# Nanobody substitutions against a DUF6841 domain-containing protein from *Woeseia* sp.

Target sequence: MRLGKREILVGLVFLFGQLAHADDASAKIYEYFGVFNDKDLEQITNNIYAMPLLVGGGEGHLVWNDAESATNSLRNTYKEIESRGWKASVIDNTKTCTLSANLALVDVKFSRMNGEGKAIPPEIRTTLYVLKKTAEGWRIIAFFGHGSAHRPSC

Starting nanobody (numbered sequentially along the chain, as is the target): QVQLQESGGGTVQPGGSLKLSCSAAPETSIRGYNMGWFRQAPGQEREFVAGILSGTGVAYYADSVKGRFTISRDNAMNAVYLQMNSVKAEDTAVYYCAALKFVFFLRNPDNYDYWGQGTQVTVSS

The predicted pose of the binder on its target:
Amino acid sequence: MRLGKREILVGLVFLFGQLAHADDASAKIYEYFGVFNDKDLEQITNNIYAMPLLVGGGEGHLVWNDAESATNSLRNTYKEIESRGWKASVIDNTKTCTLSANLALVDVKFSRMNGEGKAIPPEIRTTLYVLKKTAEGWRIIAFFGHGSAHRPSC
Amino acid sequence: QVQLQESGGGTVQPGGSLKLSCSAAPETSIRGYNMGWFRQAPGQEREFVAGILSGTGVAYYADSVKGRFTISRDNAMNAVYLQMNSVKAEDTAVYYCAALKFVFFLRNPDNYDYWGQGTQVTVSS
């Protein structure tokens, strides 16, 4: 069940408690996977990422300093995953740690699916996203692929 | 809030064909929703039949219907369809349309946010 269980309307004093059931940071990640699957590079670089963006996983990390570098990196990513049959990335679940009003971690467990609905190995992928709330809304400022054996706890 | 209405159900002979439609109310576009078809026979749990992602249109099928059923969507008509070919007696069920806002696994009915009221399909000789 993805609907929130604690929808409480306590008279006129607590009107603000009825905002989105999903965490705003989690909702940005859900939006990201959607536009990523659509290969909508303009939406990603303008409304999902905030530059500079730190990208890590495995043995190193990169900094994408601007929309052009992020766009070029995304194009290379799509070329690589499509060569293995990728058609969509699909979320299993997320774990969200809200650290402050404008800083959150969202760890995503997901699969890369081919056109026949089968997961492309490795079947289980996990990526930690770091999000900061800017004047324009929540934005991804870093992400790190990691092994699925350990996930954040908060 | 998405209001879904299924149509096109009825009686069909084994080996025949039937097309189901699922329309959303005009005030809510399905363009941004992943869509699924589920079915439920009496005394059984609701089971996944087919699903289709928003944007890319990638479709997924239950093994029991793969090769016989085709899901499609038409965002301009605000509708999703299930073409049922080579129907079998075990396809008899109430068929439900459902909408899922985000890109979660389409096979899990608990992921879906909105459901239609269902349309009966009966396969009989």

Every structure and binding outcome here is a computed prediction, with no experimental measurement behind it.

## Trial 1: G55M and N111S

Swapped into the starting design, G55M and N111S impaired predicted binding. The binder's Gly55, in CDR2, had grazed target Asp38, and its Asn111, in CDR3, had hydrogen-bonded to the backbone of target Arg2. The variant could not be placed reliably on the target, leaving the cause unclear. Both substitutions were dropped.

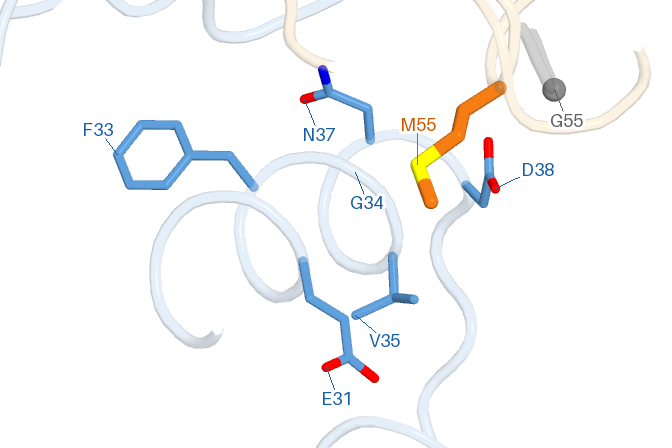
G55M laid onto the earlier design's pose near target Gly34, Asn37 and Asp38, with the old side chain gray, the new one orange and target residues blue. These views use one predicted model apiece and draw its polar contacts as dashes; the discussion ignores those that don't recur across predictions.

## Trial 2: V103P and F105R

Against the target, the V103P and F105R form was predicted to perform better than the starting design, and both CDR3 substitutions were kept. Val103 had rested on target Val90; proline lay against target Phe33 and Gly34 and retained the backbone hydrogen bond to Ile91.

Phe105 had covered target Val90, Ile91, Asp92 and Ser111. Arginine gave up that residue's backbone bond to Ile91 but formed a salt bridge with Asp92 and a hydrogen bond to Ser111. This polar match may have outweighed the binder's lost bonds to target Arg2, although the two substitutions could not be credited separately.

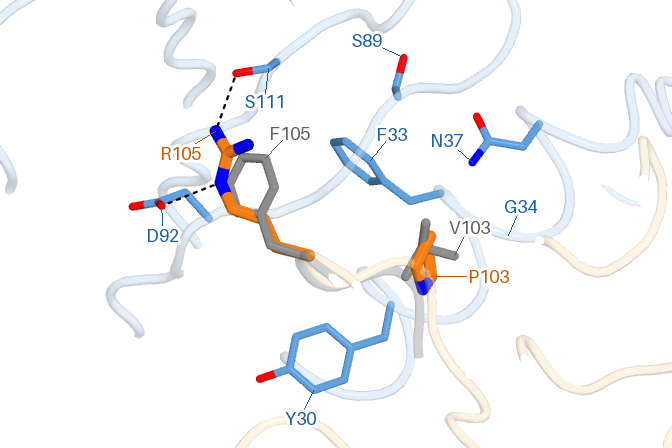
V103P and F105R with target Phe33, Gly34, Asp92 and Ser111.

## Trial 3: A59T and R107N

Here A59T and R107N raised predicted binding and were carried forward. Binder position 59, in CDR2, only brushed target Gly115 as either residue, and position 107, in CDR3, had no lasting contact. Binder Val58 and Phe102 even lost touch with target Gly115 and Glu31, respectively, so the contacts did not explain the gain.

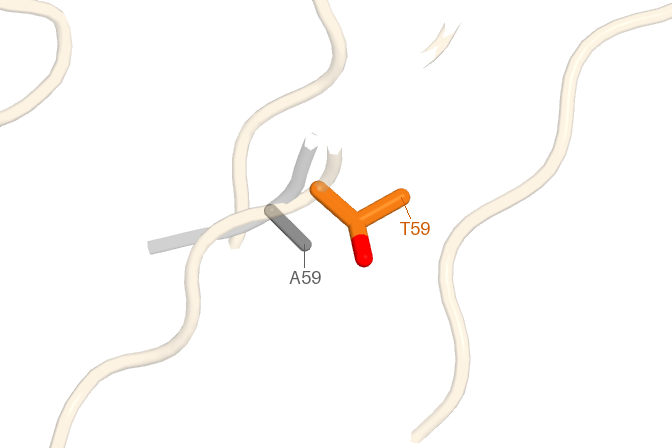
A59T, with no target residue close enough to be drawn.

## Trial 4: G55N and F102Y

When G55N and F102Y went into the binder, predicted affinity rose, and both stayed. Asn55 hydrogen-bonded to target Asp38, which glycine had only skimmed. In CDR3, Tyr102 kept phenylalanine's contact with target Tyr30 and also reached Glu31. Both polar additions plausibly suited these acidic neighbours. The binder also shifted, and its Arg105 gained a backbone hydrogen bond to target Ile91.

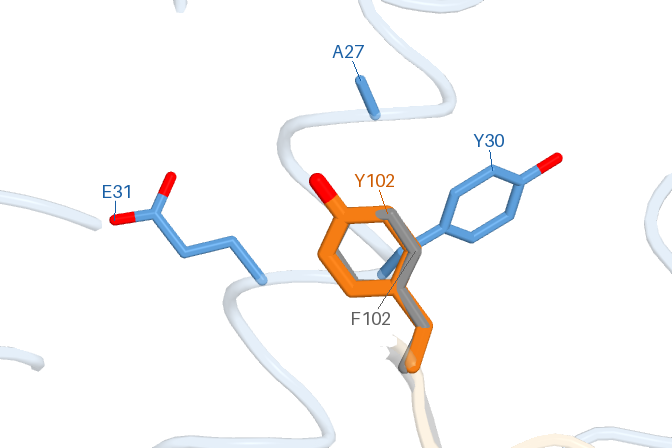
F102Y beside target Ala27, Tyr30 and Glu31.

## Trial 5: F104K

Swapped into the best design so far, F104K weakened predicted binding and was set aside. The binder's Phe104, in CDR3, had spanned target Tyr30 and Ile91, whereas lysine touched only Tyr30. The binder moved, its Tyr102 left target Glu31, and its Arg105 lost the backbone bond to Ile91. New contacts with target Asn114 and Glu116 apparently did not compensate in this design.

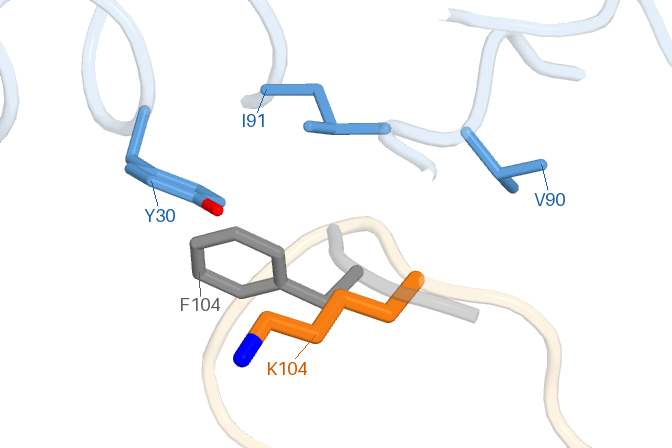
F104K near target Tyr30, Val90 and Ile91.

## Trial 6: L53E and F104Y

The L53E and F104Y form was predicted to perform far worse than the best design so far and was discarded. Binder Leu53, in CDR2, had lightly touched target Ala88. A charge beside that nonpolar residue could have been costly, as could a hydroxyl near target Ile91, but no trustworthy binding arrangement emerged to test either idea.

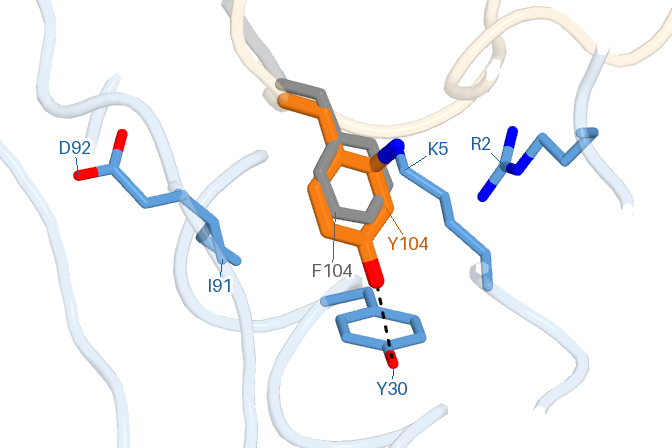
F104Y with target Tyr30, Ile91 and Asp92.

## Trial 7: T56G and F104Q

Here T56G and F104Q lowered predicted binding, and neither was kept. In CDR2, glycine lost Thr56's faint contact with target Asn37. Gln104, like lysine before it, reached target Tyr30 but not Ile91. The hydrogen bonds from binder Asn55 to target Asp38 and from the Arg105 backbone to target Ile91 also disappeared, suggesting that both loops had loosened.

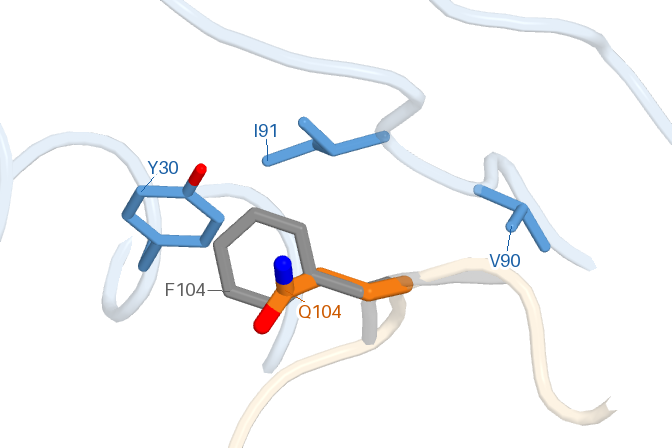
F104Q near target Tyr30, Val90 and Ile91.

## Trial 8: Y102F and R105F

When Y102F and R105F restored the binder's original phenylalanines, predicted affinity fell, so the pair was dropped. Phe102 touched target Tyr30 and Glu31 just as tyrosine had. Phe105 spread across target Val90, Ile91, Asp92 and Met113, but could supply neither the salt bridge to Asp92 nor the hydrogen bond to Ser111. Those polar losses were the likelier cause.

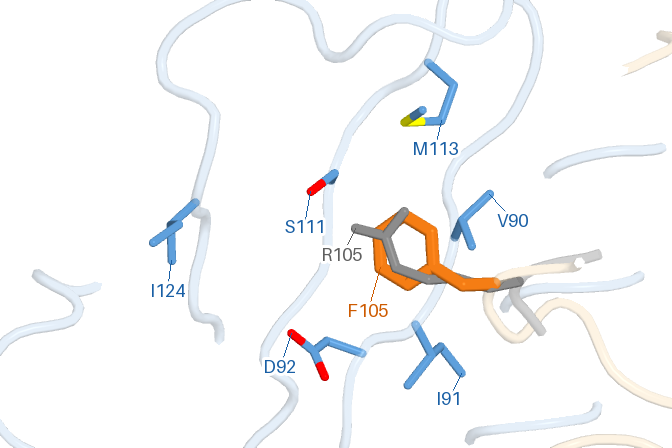
R105F among target Val90, Ile91, Asp92, Ser111 and Met113.

## Trial 9: Y102L and R105K

Swapped into the best design so far, Y102L and R105K severely impaired predicted binding and were rejected. Lys105 reproduced arginine's contacts, including those with target Asp92 and Ser111. Leu102 retained target Tyr30 but lost Glu31, and binder Pro103 came off target Gly34. The missing aromatic ring may have mattered, or lysine's smaller charged group, but these modest contact changes did not account for so large a fall.

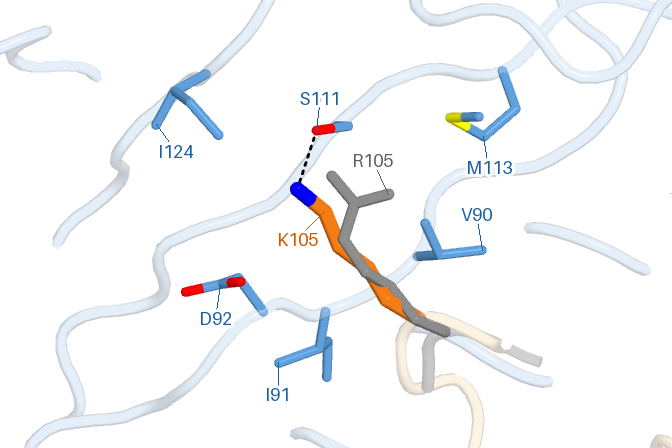
R105K among target Val90, Asp92 and Ser111.

## Trial 10: Y60P

Against the target, the Y60P form was predicted to outperform the best design so far and replaced it. Binder Tyr60, in CDR2, had leaned on target Met113 and Gly117, while proline merely brushed Glu116 and Gly117. However, binder Leu53 now met target Val90, and Thr56 met Ala88, though Asn55 no longer nestled against Asp38. A smaller, more rigid residue may have let CDR2 settle against the target strand.

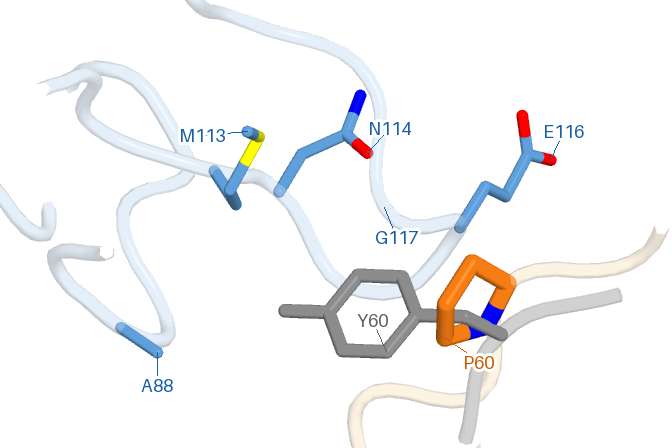
Y60P near target Met113, Glu116 and Gly117.

## Trial 11: S54I and T56F

Here S54I and T56F reduced predicted binding and were left behind. In CDR2, Ser54 had grazed target Asp38, and Thr56 had rested on target Ala88. Neither larger replacement found a stable partner, and binder Leu53 lost target Val90. The added hydrophobic bulk seemed to disturb the loop without covering any more of the target.

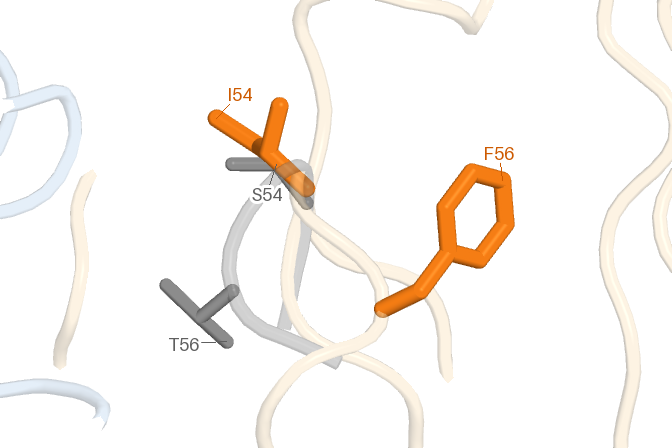
T56F and S54I, with the old binder laid onto the new pose and no target residue close enough to be drawn.

## Trial 12: N34S and F104L

When N34S and F104L were introduced, predicted affinity fell, and neither was retained. Binder position 34, in CDR1, had no persistent target contact before or after. Leu104 kept target Ile91 but lost Tyr30, the reverse of lysine and glutamine. Binder Tyr102 again left target Glu31, and Arg105 lost its backbone bond to Ile91. Hydrophobicity alone seemed insufficient to replace the ring, although N34S could have contributed indirectly.

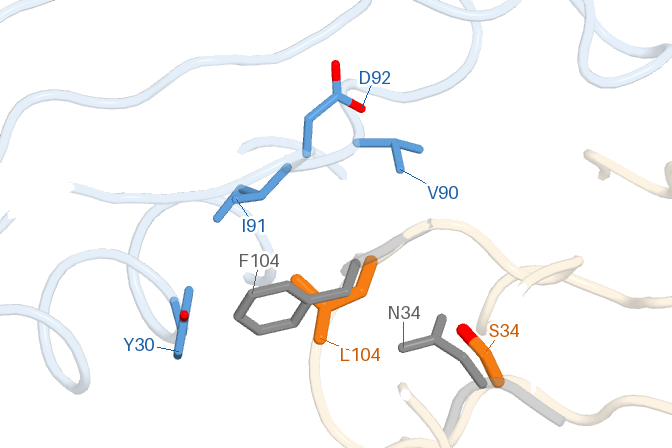
F104L and N34S, with target Tyr30, Val90 and Ile91.

## Trial 13: P103M and R105Y

Swapped into the best design so far, P103M and R105Y sharply impaired predicted binding and were discarded. Met103 kept proline's contacts and added target Asn37. Tyr105 covered the target strand broadly and still hydrogen-bonded to Ser111, but could not form the Asp92 salt bridge. Binder Leu53 also lost target Val90, and Tyr102 lost Glu31. Broader coverage apparently could not replace the charge, proline's rigidity, or both.

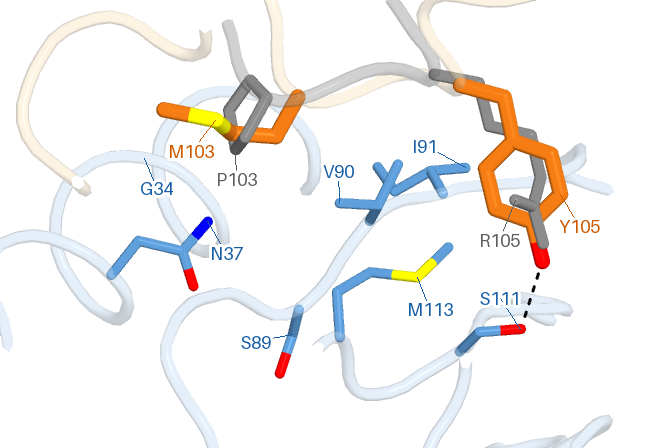
R105Y and P103M with target Gly34, Asn37, Val90, Ile91 and Ser111.

## Trial 14: T59Y and P103L

The T59Y and P103L form was predicted to fare far worse than the best design so far and was dropped. Binder Thr59 had skirted target Gly115 and Glu116, while Pro103 had fitted between the target's helix and strand. Either larger residue might have disrupted the fit, but the modelled complex was too uncertain to say.

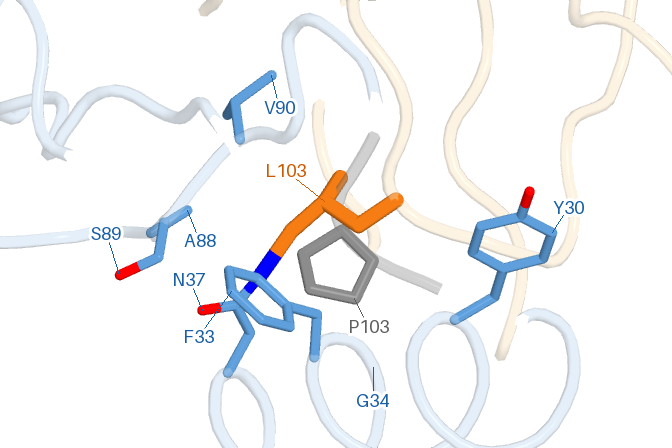
P103L near target Phe33, Gly34, Asn37 and Val90.

## Trial 15: L53M and G57L

Here L53M and G57L raised predicted binding, and both CDR2 substitutions were carried forward. Met53 reached target Ala88 as well as Val90, while binder Thr56 let go of Ala88. Gly57 had been only just in touch with target Gly115; leucine lay against target Lys87, whose long carbon chain can offer a nonpolar surface. Binder Asn55 and Thr59 gained hydrogen bonds to the backbones of target Lys87 and Gly115, respectively, suggesting a better-seated loop.

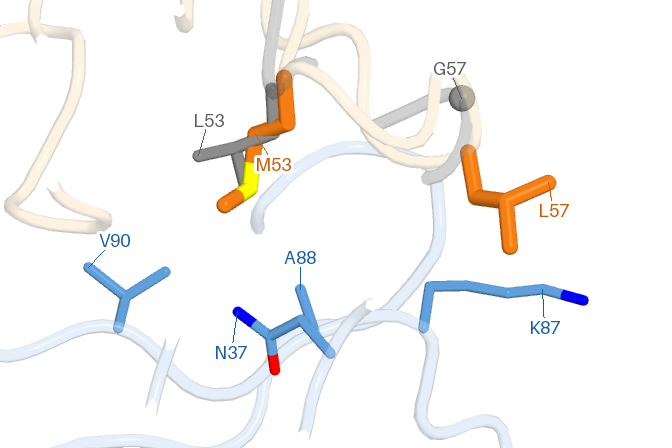
L53M and G57L beside target Lys87, Ala88 and Val90.

## Trial 16: N55L and P103Y

When N55L and P103Y went into the binder, predicted affinity fell steeply, and both were rejected. Leu55 touched target Asp38 but lost asparagine's hydrogen bond to the Lys87 backbone. Tyr103 kept target Gly34 and the Ile91 backbone bond but exchanged Phe33 for Asn37. The binder shifted, pulling its Leu57 off target Lys87 and its Arg105 off Val90. Every replacement of Pro103 had accompanied a large loss, though always alongside another substitution.

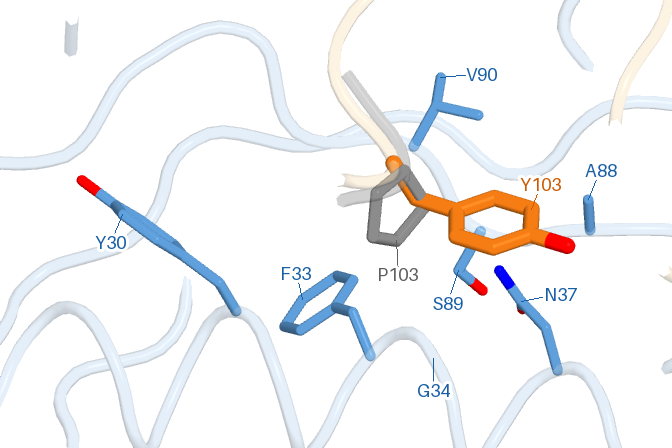
P103Y near target Phe33, Gly34, Asn37 and Val90.

## Trial 17: M53V and R105S

Swapped into the best design so far, M53V and R105S greatly weakened predicted binding, and neither was kept. The shorter Val53 only grazed target Asn37, Ala88 and Val90. Ser105 hydrogen-bonded to the target Ile91 backbone but lost arginine's links to Val90, Asp92 and Ser111. Binder Asn55 and Leu57 also released target Lys87. Both positions probably needed their reach.

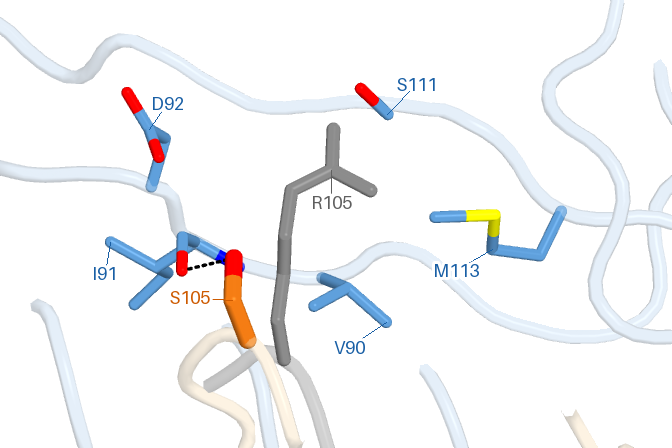
R105S near target Ile91, Asp92 and Ser111.

## Trial 18: T56G and F104K

Against the target, the T56G and F104K form was predicted to perform better than the best design so far, and both substitutions were kept. Binder position 56 had no sustained contact either way. Lys104 again held target Tyr30 without Ile91, while binder Arg105 gained target Met113 and Tyr102 lost Glu31.

These contacts did not explain the gain. F104K alone had lowered predicted binding in trial 5, as had T56G with F104Q in trial 7. The different outcome may have reflected this particular pairing or the CDR2 changes made since.

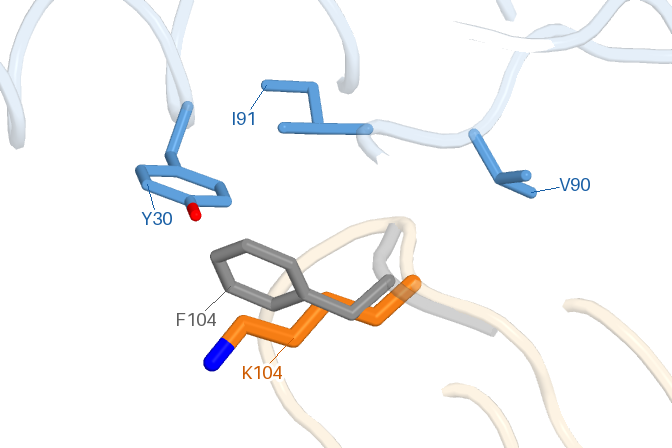
F104K beside target Tyr30, Val90 and Ile91.

## The final design

Trial 18 gave the best design overall, with a confidently modelled interface and far better predicted binding than the start. It carried L53M, G55N, T56G, G57L, A59T, Y60P, F102Y, V103P, F104K, F105R and R107N.

Final sequence: QVQLQESGGGTVQPGGSLKLSCSAAPETSIRGYNMGWFRQAPGQEREFVAGIMSNGLVTPYADSVKGRFTISRDNAMNAVYLQMNSVKAEDTAVYYCAALKYPKRLNNPDNYDYWGQGTQVTVSS

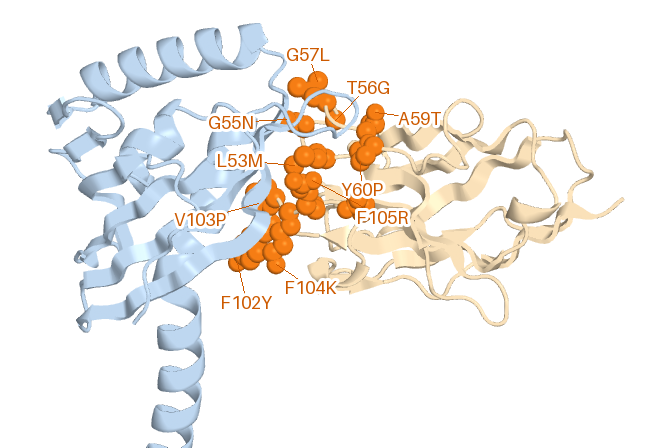
The whole final complex, with the target pale blue, the binder pale orange and the side chains that differ from the start as orange spheres.

## What this target wants from a binder

Most substitutions came in pairs, so the preferences of individual positions remain inferences. In CDR3, the predictions favored an aromatic residue at 102 against target Tyr30, and proline at 103 against Phe33 and Gly34, with a backbone bond to Ile91. At 105 they favored arginine, long enough to cross target Val90 and pair with Asp92 and Ser111. Position 104 depended on context: phenylalanine was preferred until lysine arrived with Gly56 and a remodelled CDR2.

In CDR2, the predictions favored a long nonpolar side chain at 53 over target Ala88 and Val90. Around target Lys87, they favored a hydrogen-bonding asparagine at 55 and aliphatic residues at 57 and 58. Thr59 contributed a backbone bond to target Gly115, and proline was preferred to tyrosine at 60.

The predictions disfavored variants with larger residues at 103, anything tried in place of Arg105, an acidic or short residue at 53, or hydrophobic bulk at 54, 55 and 56.